The target is galactoside O-acetyltransferase from Solidesulfovibrio, and the sequence shown may be only one domain of it.

Target sequence: MPLPPVPRLLKALRSLLRFAAAHCPVHGVRVALLRRSGIHIGPRAYVNLGFVAVDGFRPGLVSIGEEASLAPGVALVGEASPNNSFLGRRYDVIRRAPVVISDGAWLGVNAVVLPGVTVGRGAIVGAGAVVTRDVPDFAIAAGVPARVIGDVRDRPKRGNDVR

Starting nanobody, numbered sequentially along the chain: QVQLVESGGGLVQAGGSLRLSCAASESIISRYNMGWFRQAPGPEREFVATILGSSGSTYYRNSVKGRFTISRDNAKNTVYLQMNNMKPEDTAVYYCAAWGSSYDEEYLELLYWGQGTQVTVSS

Structure prediction before any mutation:
Amino acid sequence: MPLPPVPRLLKALRSLLRFAAAHCPVHGVRVALLRRSGIHIGPRAYVNLGFVAVDGFRPGLVSIGEEASLAPGVALVGEASPNNSFLGRRYDVIRRAPVVISDGAWLGVNAVVLPGVTVGRGAIVGAGAVVTRDVPDFAIAAGVPARVIGDVRDRPKRGNDVR
Amino acid sequence: QVQLVESGGGLVQAGGSLRLSCAASESIISRYNMGWFRQAPGPEREFVATILGSSGSTYYRNSVKGRFTISRDNAKNTVYLQMNNMKPEDTAVYYCAAWGSSYDEEYLELLYWGQGTQVTVSS
């Protein structure tokens, strides 16, 4: 069964919550507003100002894991739709699929994650990256389109720098 | 066209267990991300668990961590959700979903949903 349409009243309320979150400098309140607007956000996640979720105000398309860190300007796209453009009526161009940012992942400034992508546990996404494929646990991904360029587990641990 | 069929729902007492199954019509479990979502009374559907097709890595909504386990059997084209220590707030229609792991692939499929299976947890 396909997902039912989001009622107009709920869309409007969620839109207002997203607007309030976008202008709220207090992190705890910002996250609370984002949660109320339909985004799953785990405990101790940090979601900076400039965060954008593109999900059609449909809960369940964007999930952020425990202790994930989203730098300013991160965009998580669970629904890519041309809105009013004739393209949506004429061609099969709408994409809707869950985006999951797993526990402890760190997304750099202005990173973009496209529909259906999971960023794995403890993964790092470089600033400005456009993530078009799943990022494995602890992988370091960067670029446009993002490519895995390393693994965070290969980096020196804090206090283990001389080995 | 991928078809997903859920089974295993039913009535369970608080603290009890159920195991949901999602059989896929095609050999897709290792190619697609698979997941479970649930919808309590109302229009909203929420994420529960995901298993990645490529790696088998699993991710959970915080409220179900430690209680629910997603797994797969590639030979049977089936994904499972083992639900333990169930609570009344777990009462919902549970939906299986499948989606592509890459947006830039030309063959990325639309999000596919099963028909849903009712799970009711009585106190």
């Amino acid at each position: 069964m396909p997902l039912p349409p989001v009622p107009r009243l709920l869309k409007a309320l969620r839109s207002l919550l997203r607007f309030a979150a976008a202008h709220c400098p207090v992190h705890g309140v910002r996250v609370a507003l984002l949660r109320r607007s339909g985004i799953h956000i785990g405990p101790r996640a940090y979601v900076n100002l400039g965060f954008v979720a593109v999900d059609g105000f449909r809960p369940g398309l964007v999930s952020i894991g425990e202790e994930a860190s989203l730098a300013p300007g991160v965009a998580l796209v669970g629904e890519a739709s041309p809105n009013n453009s004739f393209l949506g009526r004429r061609y099969d161009v709408i994409r809707r699929a869950p985006v999951v940012i797993s526990d402890g992942a760190w997304l750099g400034v202005n990173a973009v994650v496209l529909p259906g992508v999971t960023v794995g546990r403890g993964a790092i996404v470089g600033a400005g990256a456009v993530v078009t494929r799943d990022v494995p646990d602890f992988a370091i991904a960067a670029g446009v389109p993002a490519r895995v360029i390393g693994d965070v587990r290969d980096r020196p641990k804090r206090g283990n720098d001389v080995r | 066209q991928v078809q997903l069929v859920e089974s295993g729902g039913g009535l369970v007492q608080a603290g009890g267990s159920l195991r949901l199954s999602c059989a896929a019509s095609e050999s897709i479990i290792s190619r697609y991300n698979m997941g479970w979502f649930r919808q309590a009374p109302g229009p909203e559907r929420e994420f529960v668990a995901t298993i990645l097709g490529s790696s088998g890595s699993t991710y959970y909504r915080n409220s179900v961590k430690g209680r629910f386990t997603i797994s797969r059997d590639n030979a049977k084209n089936t994904v499972y959700l083992q639900m333990n220590n169930m609570k009344p707030e777990d009462t919902a229609v549970y939906y299986c979903a499948a989606w592509g792991s890459s947006y830039d692939e030309e063959y990325l499929e639309l999000l596919y949903w099963g028909q849903g299976t009712q799970v009711t947890v009585s106190s």

Every structure here is computed, and "better" or "worse" reflects predicted interface quality, not measured affinity.

The first variant carries the mutation Ser57 to Thr, in CDR2. In the starting design, Ser57 makes only marginal contact with the target's Asp137. On the matter of Ser57 to Thr, predicted binding suffers, and the starting design remains the best so far. Threonine keeps the hydroxyl and adds a methyl group, which may crowd this spot, but the model does not place the variant reliably enough to show it.

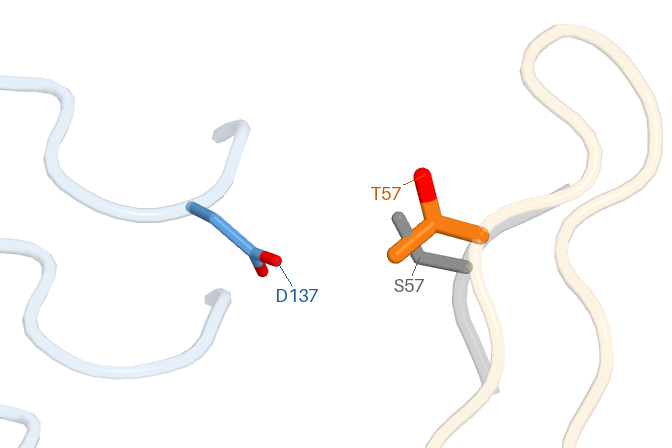
Ser57 to Thr, with the old side chain in gray, the new one in orange and the target's Asp137 in blue. Here and below, any dashes link polar atoms that lie close in one sampled model; the description keeps to bonds found in a majority of the models.

Next comes Asn33 to Asp, in CDR1. Asn33 lies at the edge of contact with the target's Gly116, Thr118 and Asp134. Scored by computation, Asn33 to Asp gets the verdict: loss. The starting design is kept. No trustworthy pose shows the new contacts, but the mutation puts a negative charge near the acidic Asp134, so repulsion is a reasonable suspicion.

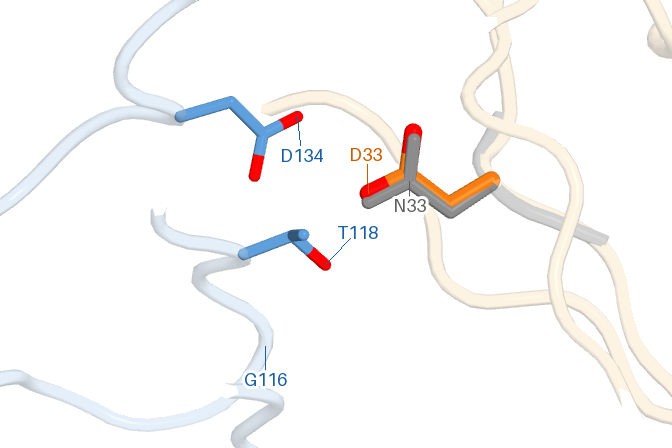
Asn33 to Asp, the variant laid onto the earlier design's pose, with the target's Gly116, Thr118 and Asp134.

The third variant is Thr58 to Trp, also in CDR2. Thr58 has no lasting contact with the target. For the binder in complex with the target, the Thr58 to Trp variant is predicted to be an affinity-neutral change, and it is not carried forward. Trp58 finds no stable contact either, so the side chain probably points away from the interface, where even a large aromatic ring matters little.

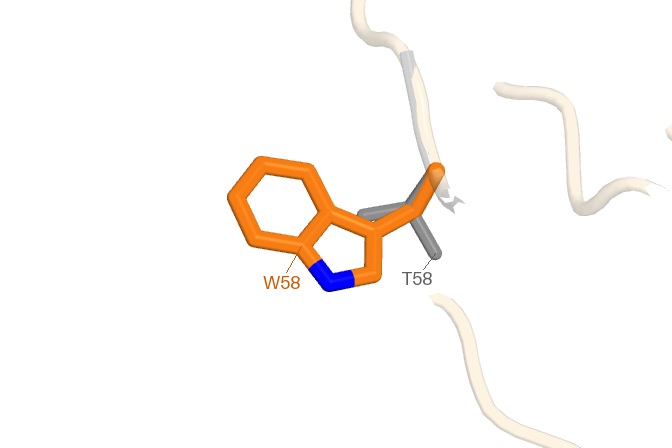
Thr58 to Trp, with no target residue close enough to be drawn.

Two mutations now arrive together: Leu52 to Arg in CDR2 and Leu110 to Tyr in CDR3. Leu52 packs against the target's Thr118, while Leu110 has no steady partner. Per the predictions, Leu52 to Arg with Leu110 to Tyr appears to boost binding, and this double variant becomes the best design so far. Arg52 now lies against Asp134 and forms a salt bridge with it; Tyr110 just reaches Arg96. The new charge pairing is a likely contributor, but the pair was tested only as a pair, so neither mutation can claim the gain.

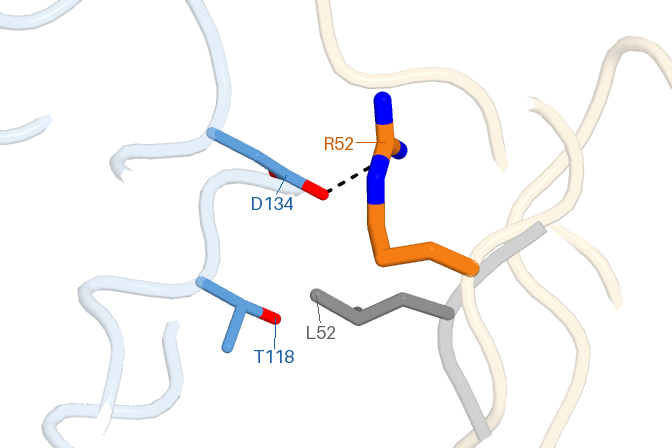
Leu52 to Arg, with the target's Thr118 and Asp134.

The next variant also has two mutations, both in CDR3: Trp99 to Arg and Ser101 to Lys. Trp99 packs on the target's Ala97, Pro98 and Gly116 and hydrogen-bonds to the backbone of Gly116. Ser101 grazes a ring of residues from Pro115 to Asp134. If this binder is edited by Trp99 to Arg and Ser101 to Lys, it is predicted to bind the target far less strongly, so the best design stands. The model offers no dependable pose. Losing the broad nonpolar surface of tryptophan beside a proline may well hurt, though the two effects cannot be separated.

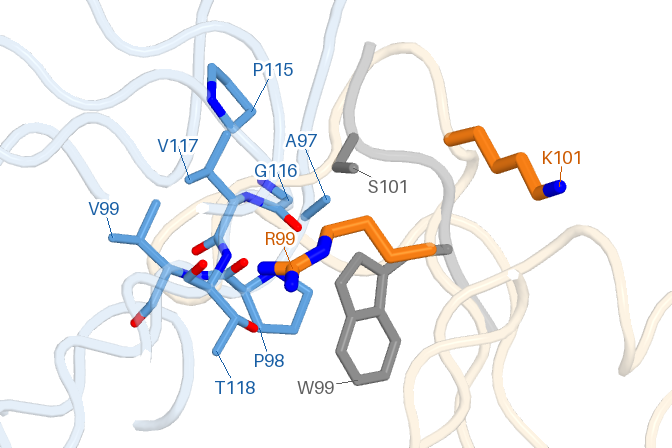
Trp99 to Arg and Ser101 to Lys, the variant laid onto the earlier design's pose, with target residues including Ala97, Pro98 and Gly116.

Ser102 to Ala follows, in CDR3. The binder's Ser102 makes only slight contact with the target's Thr132. Ser102 to Ala may render the binder, relative to the best design so far, more potent at binding the target, by prediction; it is carried forward as the new best. Ala102 packs on the target's Arg95 and Pro115, and its backbone hydrogen-bonds with that of Pro115. Elsewhere, the binder's Tyr59 gains packing on Ser63. A small, nonpolar side chain probably suits the close approach to a proline.

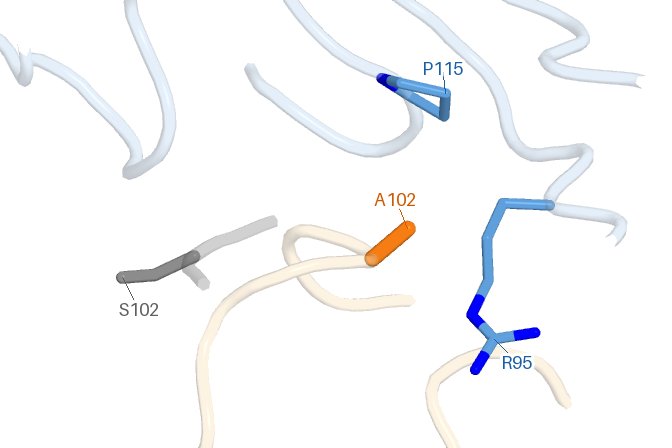
Ser102 to Ala, the old binder laid onto the new pose, with the target's Arg95 and Pro115.

The following variant is Tyr103 to Gly, one position along in CDR3. Tyr103 packs on the target's Arg95, Leu114 and Pro115. On the matter of Tyr103 to Gly, predicted binding suffers badly, and the best design is unchanged. Gly103 holds no steady contact and the whole pose shifts. Trp99 picks up packing on Ala97, but Asn33 loses its hydrogen bond to Asp134, Glu44 its packing on Pro59 and Arg61 its packing on His40. Glycine has no side chain to fill the space of the aromatic ring, which probably accounts for much of the damage.

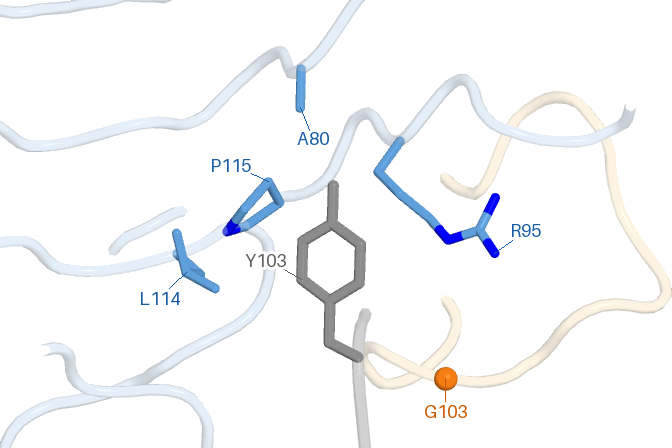
Tyr103 to Gly, with the target's Ala80, Arg95, Leu114 and Pro115.

Tyr110 to Phe is next, in CDR3. Tyr110 now packs on the target's Arg95, Arg96 and Ala97 and hydrogen-bonds to the backbone of Arg96. Scored by computation, Tyr110 to Phe gets the verdict: a large loss. The best design keeps its tyrosine. Phe110 packs on the same three residues, but the hydrogen bond is gone. So are Arg52's salt bridge with Asp134, Tyr59's hydrogen bond to the backbone of Gly65 and a backbone hydrogen bond from Asn62 to His40. Since only a hydroxyl was removed, its polar contact is the likeliest root of the loss.

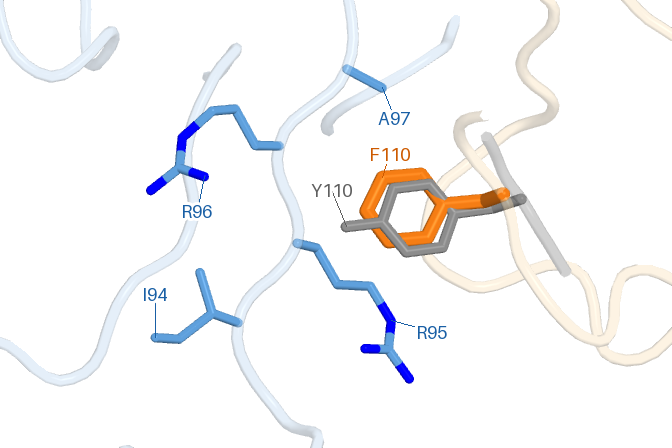
Tyr110 to Phe, with the target's Ile94, Arg95, Arg96 and Ala97.

The next mutation is Asp104 to Leu, in CDR3. Asp104 packs on the target's Arg133 and forms a salt bridge with it. For the binder in complex with the target, the Asp104 to Leu variant is predicted to be an affinity-reducing change, and it is set aside. Leu104 has no steady contact. Asn33 gains a hydrogen bond to the backbone of Gly116, Phe37 packs on Gly60 and Tyr59 on the target's Ser102; in exchange, Tyr59 loses His40 and Ser63, and Asn62 its backbone hydrogen bond to His40. An uncharged leucine cannot pair with Arg133, which probably outweighs the gains.

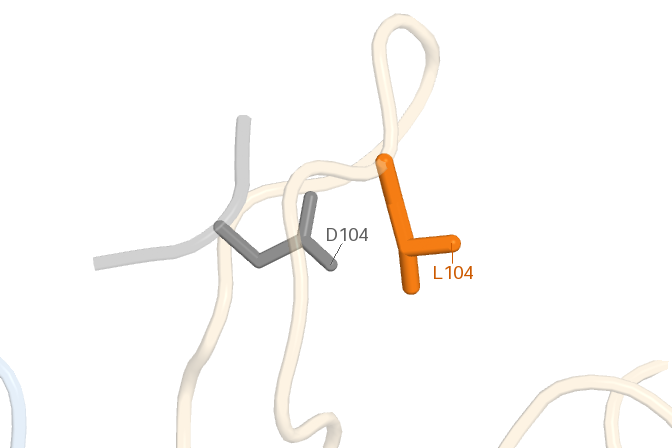
Asp104 to Leu, the old binder laid onto the new pose, with no target residue close enough to be drawn.

Two CDR2 mutations come next, Arg52 to Met and Tyr59 to Trp. Arg52 forms its salt bridge with Asp134. Tyr59 hydrogen-bonds to His40 and to the backbone of Ile64 and Gly65, and packs on Ser63, Gly65, Val100 and Asp103. Per the predictions, Arg52 to Met with Tyr59 to Trp appears to be neutral, and the best design stays as it was. Met52 packs on Thr118 and Gly120 instead; Trp59 covers much the same surface as Tyr59 and hydrogen-bonds to Asp103. Ser101 trades a hydrogen bond to Asp134 for one to the backbone of Thr132. New packing may offset the lost charge pairing, but the two mutations were not tested apart.

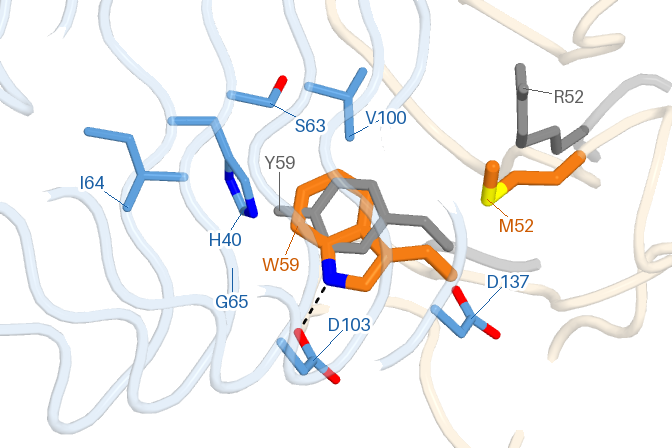
Arg52 to Met and Tyr59 to Trp, with target residues including His40, Ser63, Val100 and Asp103.

Another pair follows: Tyr59 to Val in CDR2 and Leu111 to Glu in CDR3. Tyr59 has the contacts just described; Leu111 only brushes Arg96. If this binder is edited by Tyr59 to Val and Leu111 to Glu, it is predicted to bind the target far less strongly, and the best design is retained. No reliable pose emerges. Valine is much smaller than tyrosine and lacks its ring, a plausible weakness, but the share of each mutation is unknown.

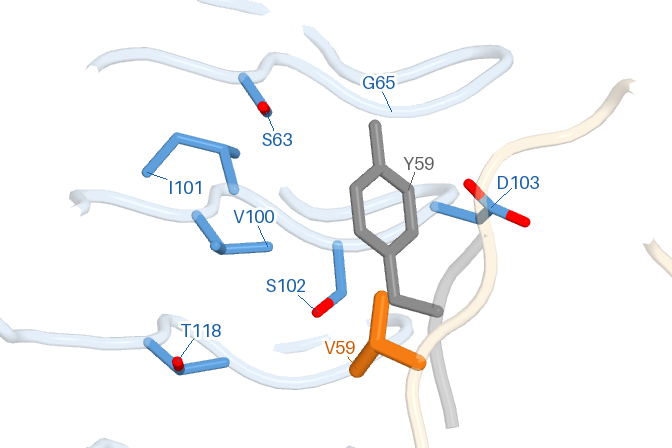
Tyr59 to Val, with target residues including Ser63, Gly65, Val100 and Asp103.

Position 57 returns with Ser57 to Lys. In the best design so far, Ser57 hydrogen-bonds to Asp137. Ser57 to Lys may render the binder, relative to that design, less potent at binding the target, by prediction, so serine stays. Lys57 hardly meets Asp137, and the pose moves. Trp99 gains Ala97 and Leu111 gains Arg96, while Asn33 loses Asp134 and Tyr59 loses Ser63 and the backbone of Ile64. Opposite charges should attract here, yet no salt bridge forms; the long side chain may simply fit poorly.

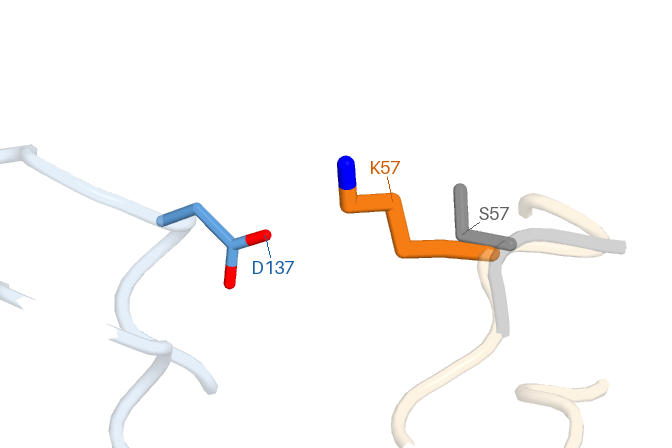
Ser57 to Lys, the old binder laid onto the new pose, with the target's Asp137.

Now Arg52 to Asn, in CDR2, tests the arginine that pairs with Asp134. On the matter of Arg52 to Asn, predicted binding is unaffected, and arginine is kept. Asn52 hydrogen-bonds to Asp134, while Tyr59 loses its hydrogen bond to the backbone of Gly65. A polar contact with the aspartate may be enough here without a full charge.

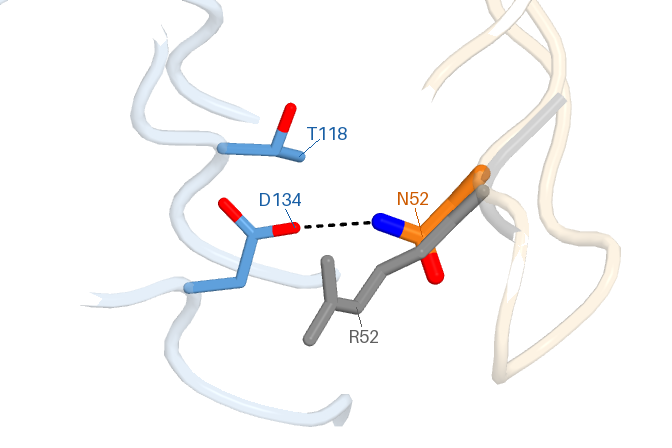
Arg52 to Asn, with the target's Thr118 and Asp134.

Leu111 to Arg, in CDR3, changes the leucine that lightly touches Arg96. Scored by computation, Leu111 to Arg gets the verdict: loss. The best design is not altered. Arg111 does hydrogen-bond to the backbone of Arg96, but it also sets one positive charge near another, and that repulsion probably costs more than the bond returns.

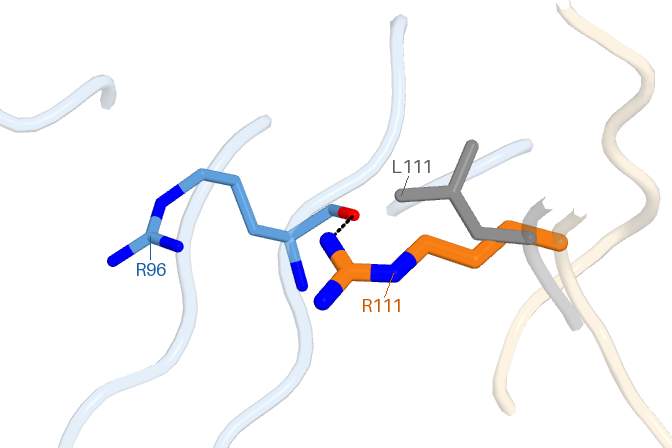
Leu111 to Arg, with the target's Arg96.

The next variant joins Ser57 to Leu in CDR2 with Gly100 to Leu in CDR3. Ser57 hydrogen-bonds to Asp137, and Gly100 skims Pro115 and Gly116. For the binder in complex with the target, the Ser57 to Leu and Gly100 to Leu variant is predicted to be an affinity-reducing change, and neither mutation is kept. Leu57 has no steady contact, Leu100 only grazes Ala97 and Gly116, and the binder settles in a different pose. Leucine cannot replace serine's hydrogen bond, a likely part of the loss, but the cost of each mutation remains unresolved.

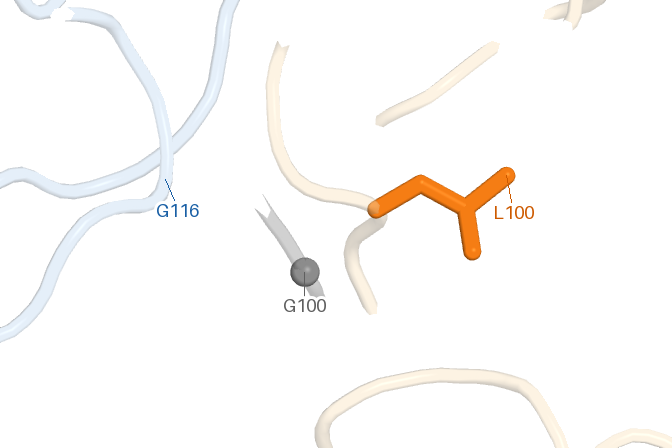
Gly100 to Leu, with the target's Gly116.

Tyr59 to Phe comes next, in CDR2. Tyr59 hydrogen-bonds to His40 and to the backbone of Ile64 and Gly65, and packs on Ser63, Gly65, Val100 and Asp103. Per the predictions, Tyr59 to Phe appears to boost binding by a large margin, and it becomes the best design so far. Phe59 gives up the hydrogen bonds and packs on Ser63, Gly65, Val100 and the target's Ser102. Phe47 also gains packing on His40, and Trp113 on Met1. The less polar ring may be easier to bury, though the contacts alone do not explain so large a gain.

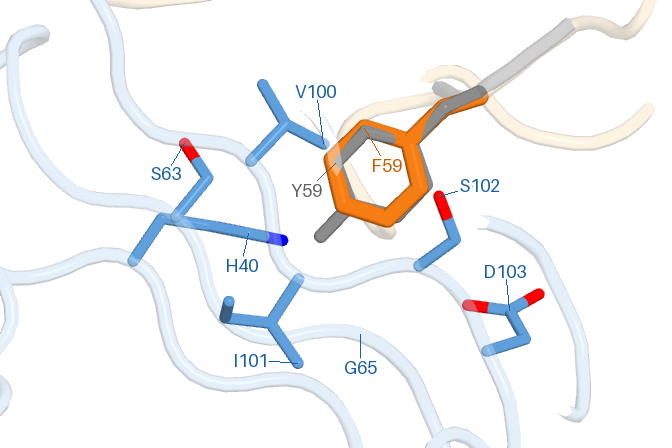
Tyr59 to Phe, with target residues including His40, Ser63, Gly65, Val100 and Ser102.

Arg52 to Lys tests CDR2 again in this new background. Arg52 now packs on Thr118, forms salt bridges with Asp134 and Asp137, and hydrogen-bonds to the backbone of Val135. If this binder is edited by Arg52 to Lys, it is predicted to bind the target less strongly, and arginine remains. Lys52 packs on Asp134 and keeps the bond to Val135, but both salt bridges disappear. Their loss is the likely cause, now that arginine engages two aspartates.

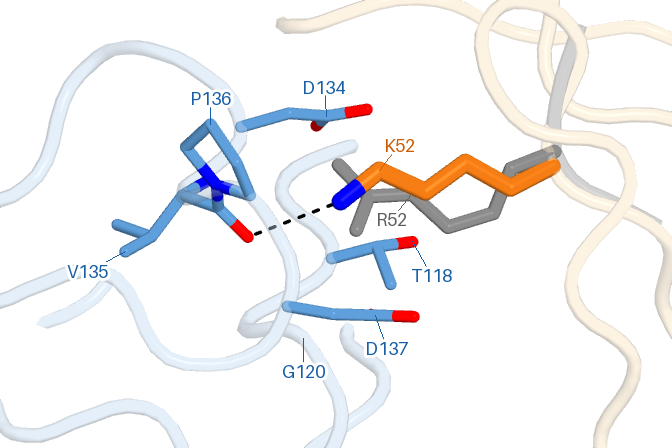
Arg52 to Lys, with target residues including Thr118, Asp134, Val135 and Asp137.

The last variant is Phe59 to Arg, in CDR2. Phe59 packs on Ser63, Gly65, Val100 and the target's Ser102. Phe59 to Arg may render the binder, relative to the best design so far, far less potent at binding the target, by prediction, and it is rejected. Arg59 hydrogen-bonds to His40, packs on Val100 and forms a salt bridge with Asp103. Meanwhile Arg52 loses its salt bridge with Asp134, Arg61 its packing on His40 and Asn62 its packing on Pro43. The new polar contacts probably do not repay the lost aromatic packing.

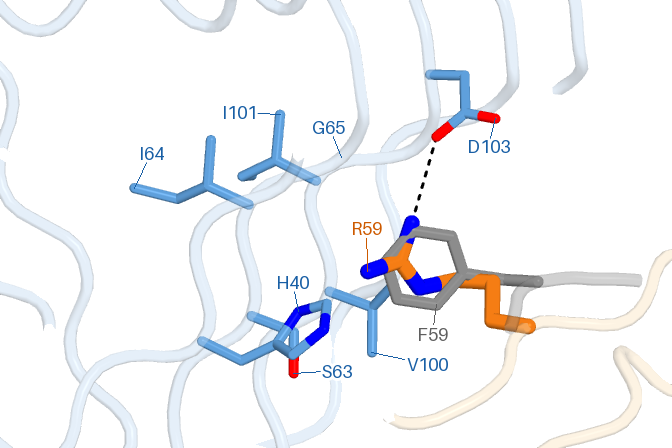
Phe59 to Arg, with target residues including His40, Ser63, Val100 and Asp103.

The best design overall is therefore the Tyr59 to Phe variant, which also carries Leu52 to Arg, Leu110 to Tyr and Ser102 to Ala. It is predicted to be far better than the starting nanobody.

Final nanobody: QVQLVESGGGLVQAGGSLRLSCAASESIISRYNMGWFRQAPGPEREFVATIRGSSGSTFYRNSVKGRFTISRDNAKNTVYLQMNNMKPEDTAVYYCAAWGSAYDEEYLEYLYWGQGTQVTVSS

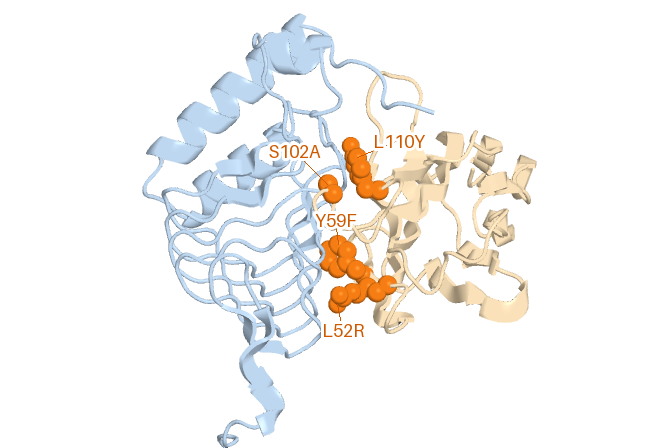
The whole final complex, with the target in pale blue, the binder in pale orange and the side chains that differ from the start as orange spheres.

For this target, the predictions favor a binder that combines aromatic packing with a few well-placed polar contacts. Position 59 wants a nonpolar aromatic ring: phenylalanine beats tyrosine, and arginine fails despite its salt bridge. In CDR3, Tyr103 supplies needed bulk against Arg95, Leu114 and Pro115, while Tyr110 needs both its ring and its hydroxyl. Position 102 favors a small alanine beside Pro115. Trp99 looks important too, but it was replaced only together with Ser101.

Charge should match the surface. Asp104 suits Arg133. Arg52 suits Asp134 and Asp137, and lysine is no substitute in the final background, although asparagine did equally well before phenylalanine entered at position 59. Asn33 should stay uncharged near Asp134, and position 111 should avoid a positive charge near Arg96. Ser57 is best left alone, since every replacement tried came with a loss, the leucine alongside a second mutation. Position 58 appears indifferent.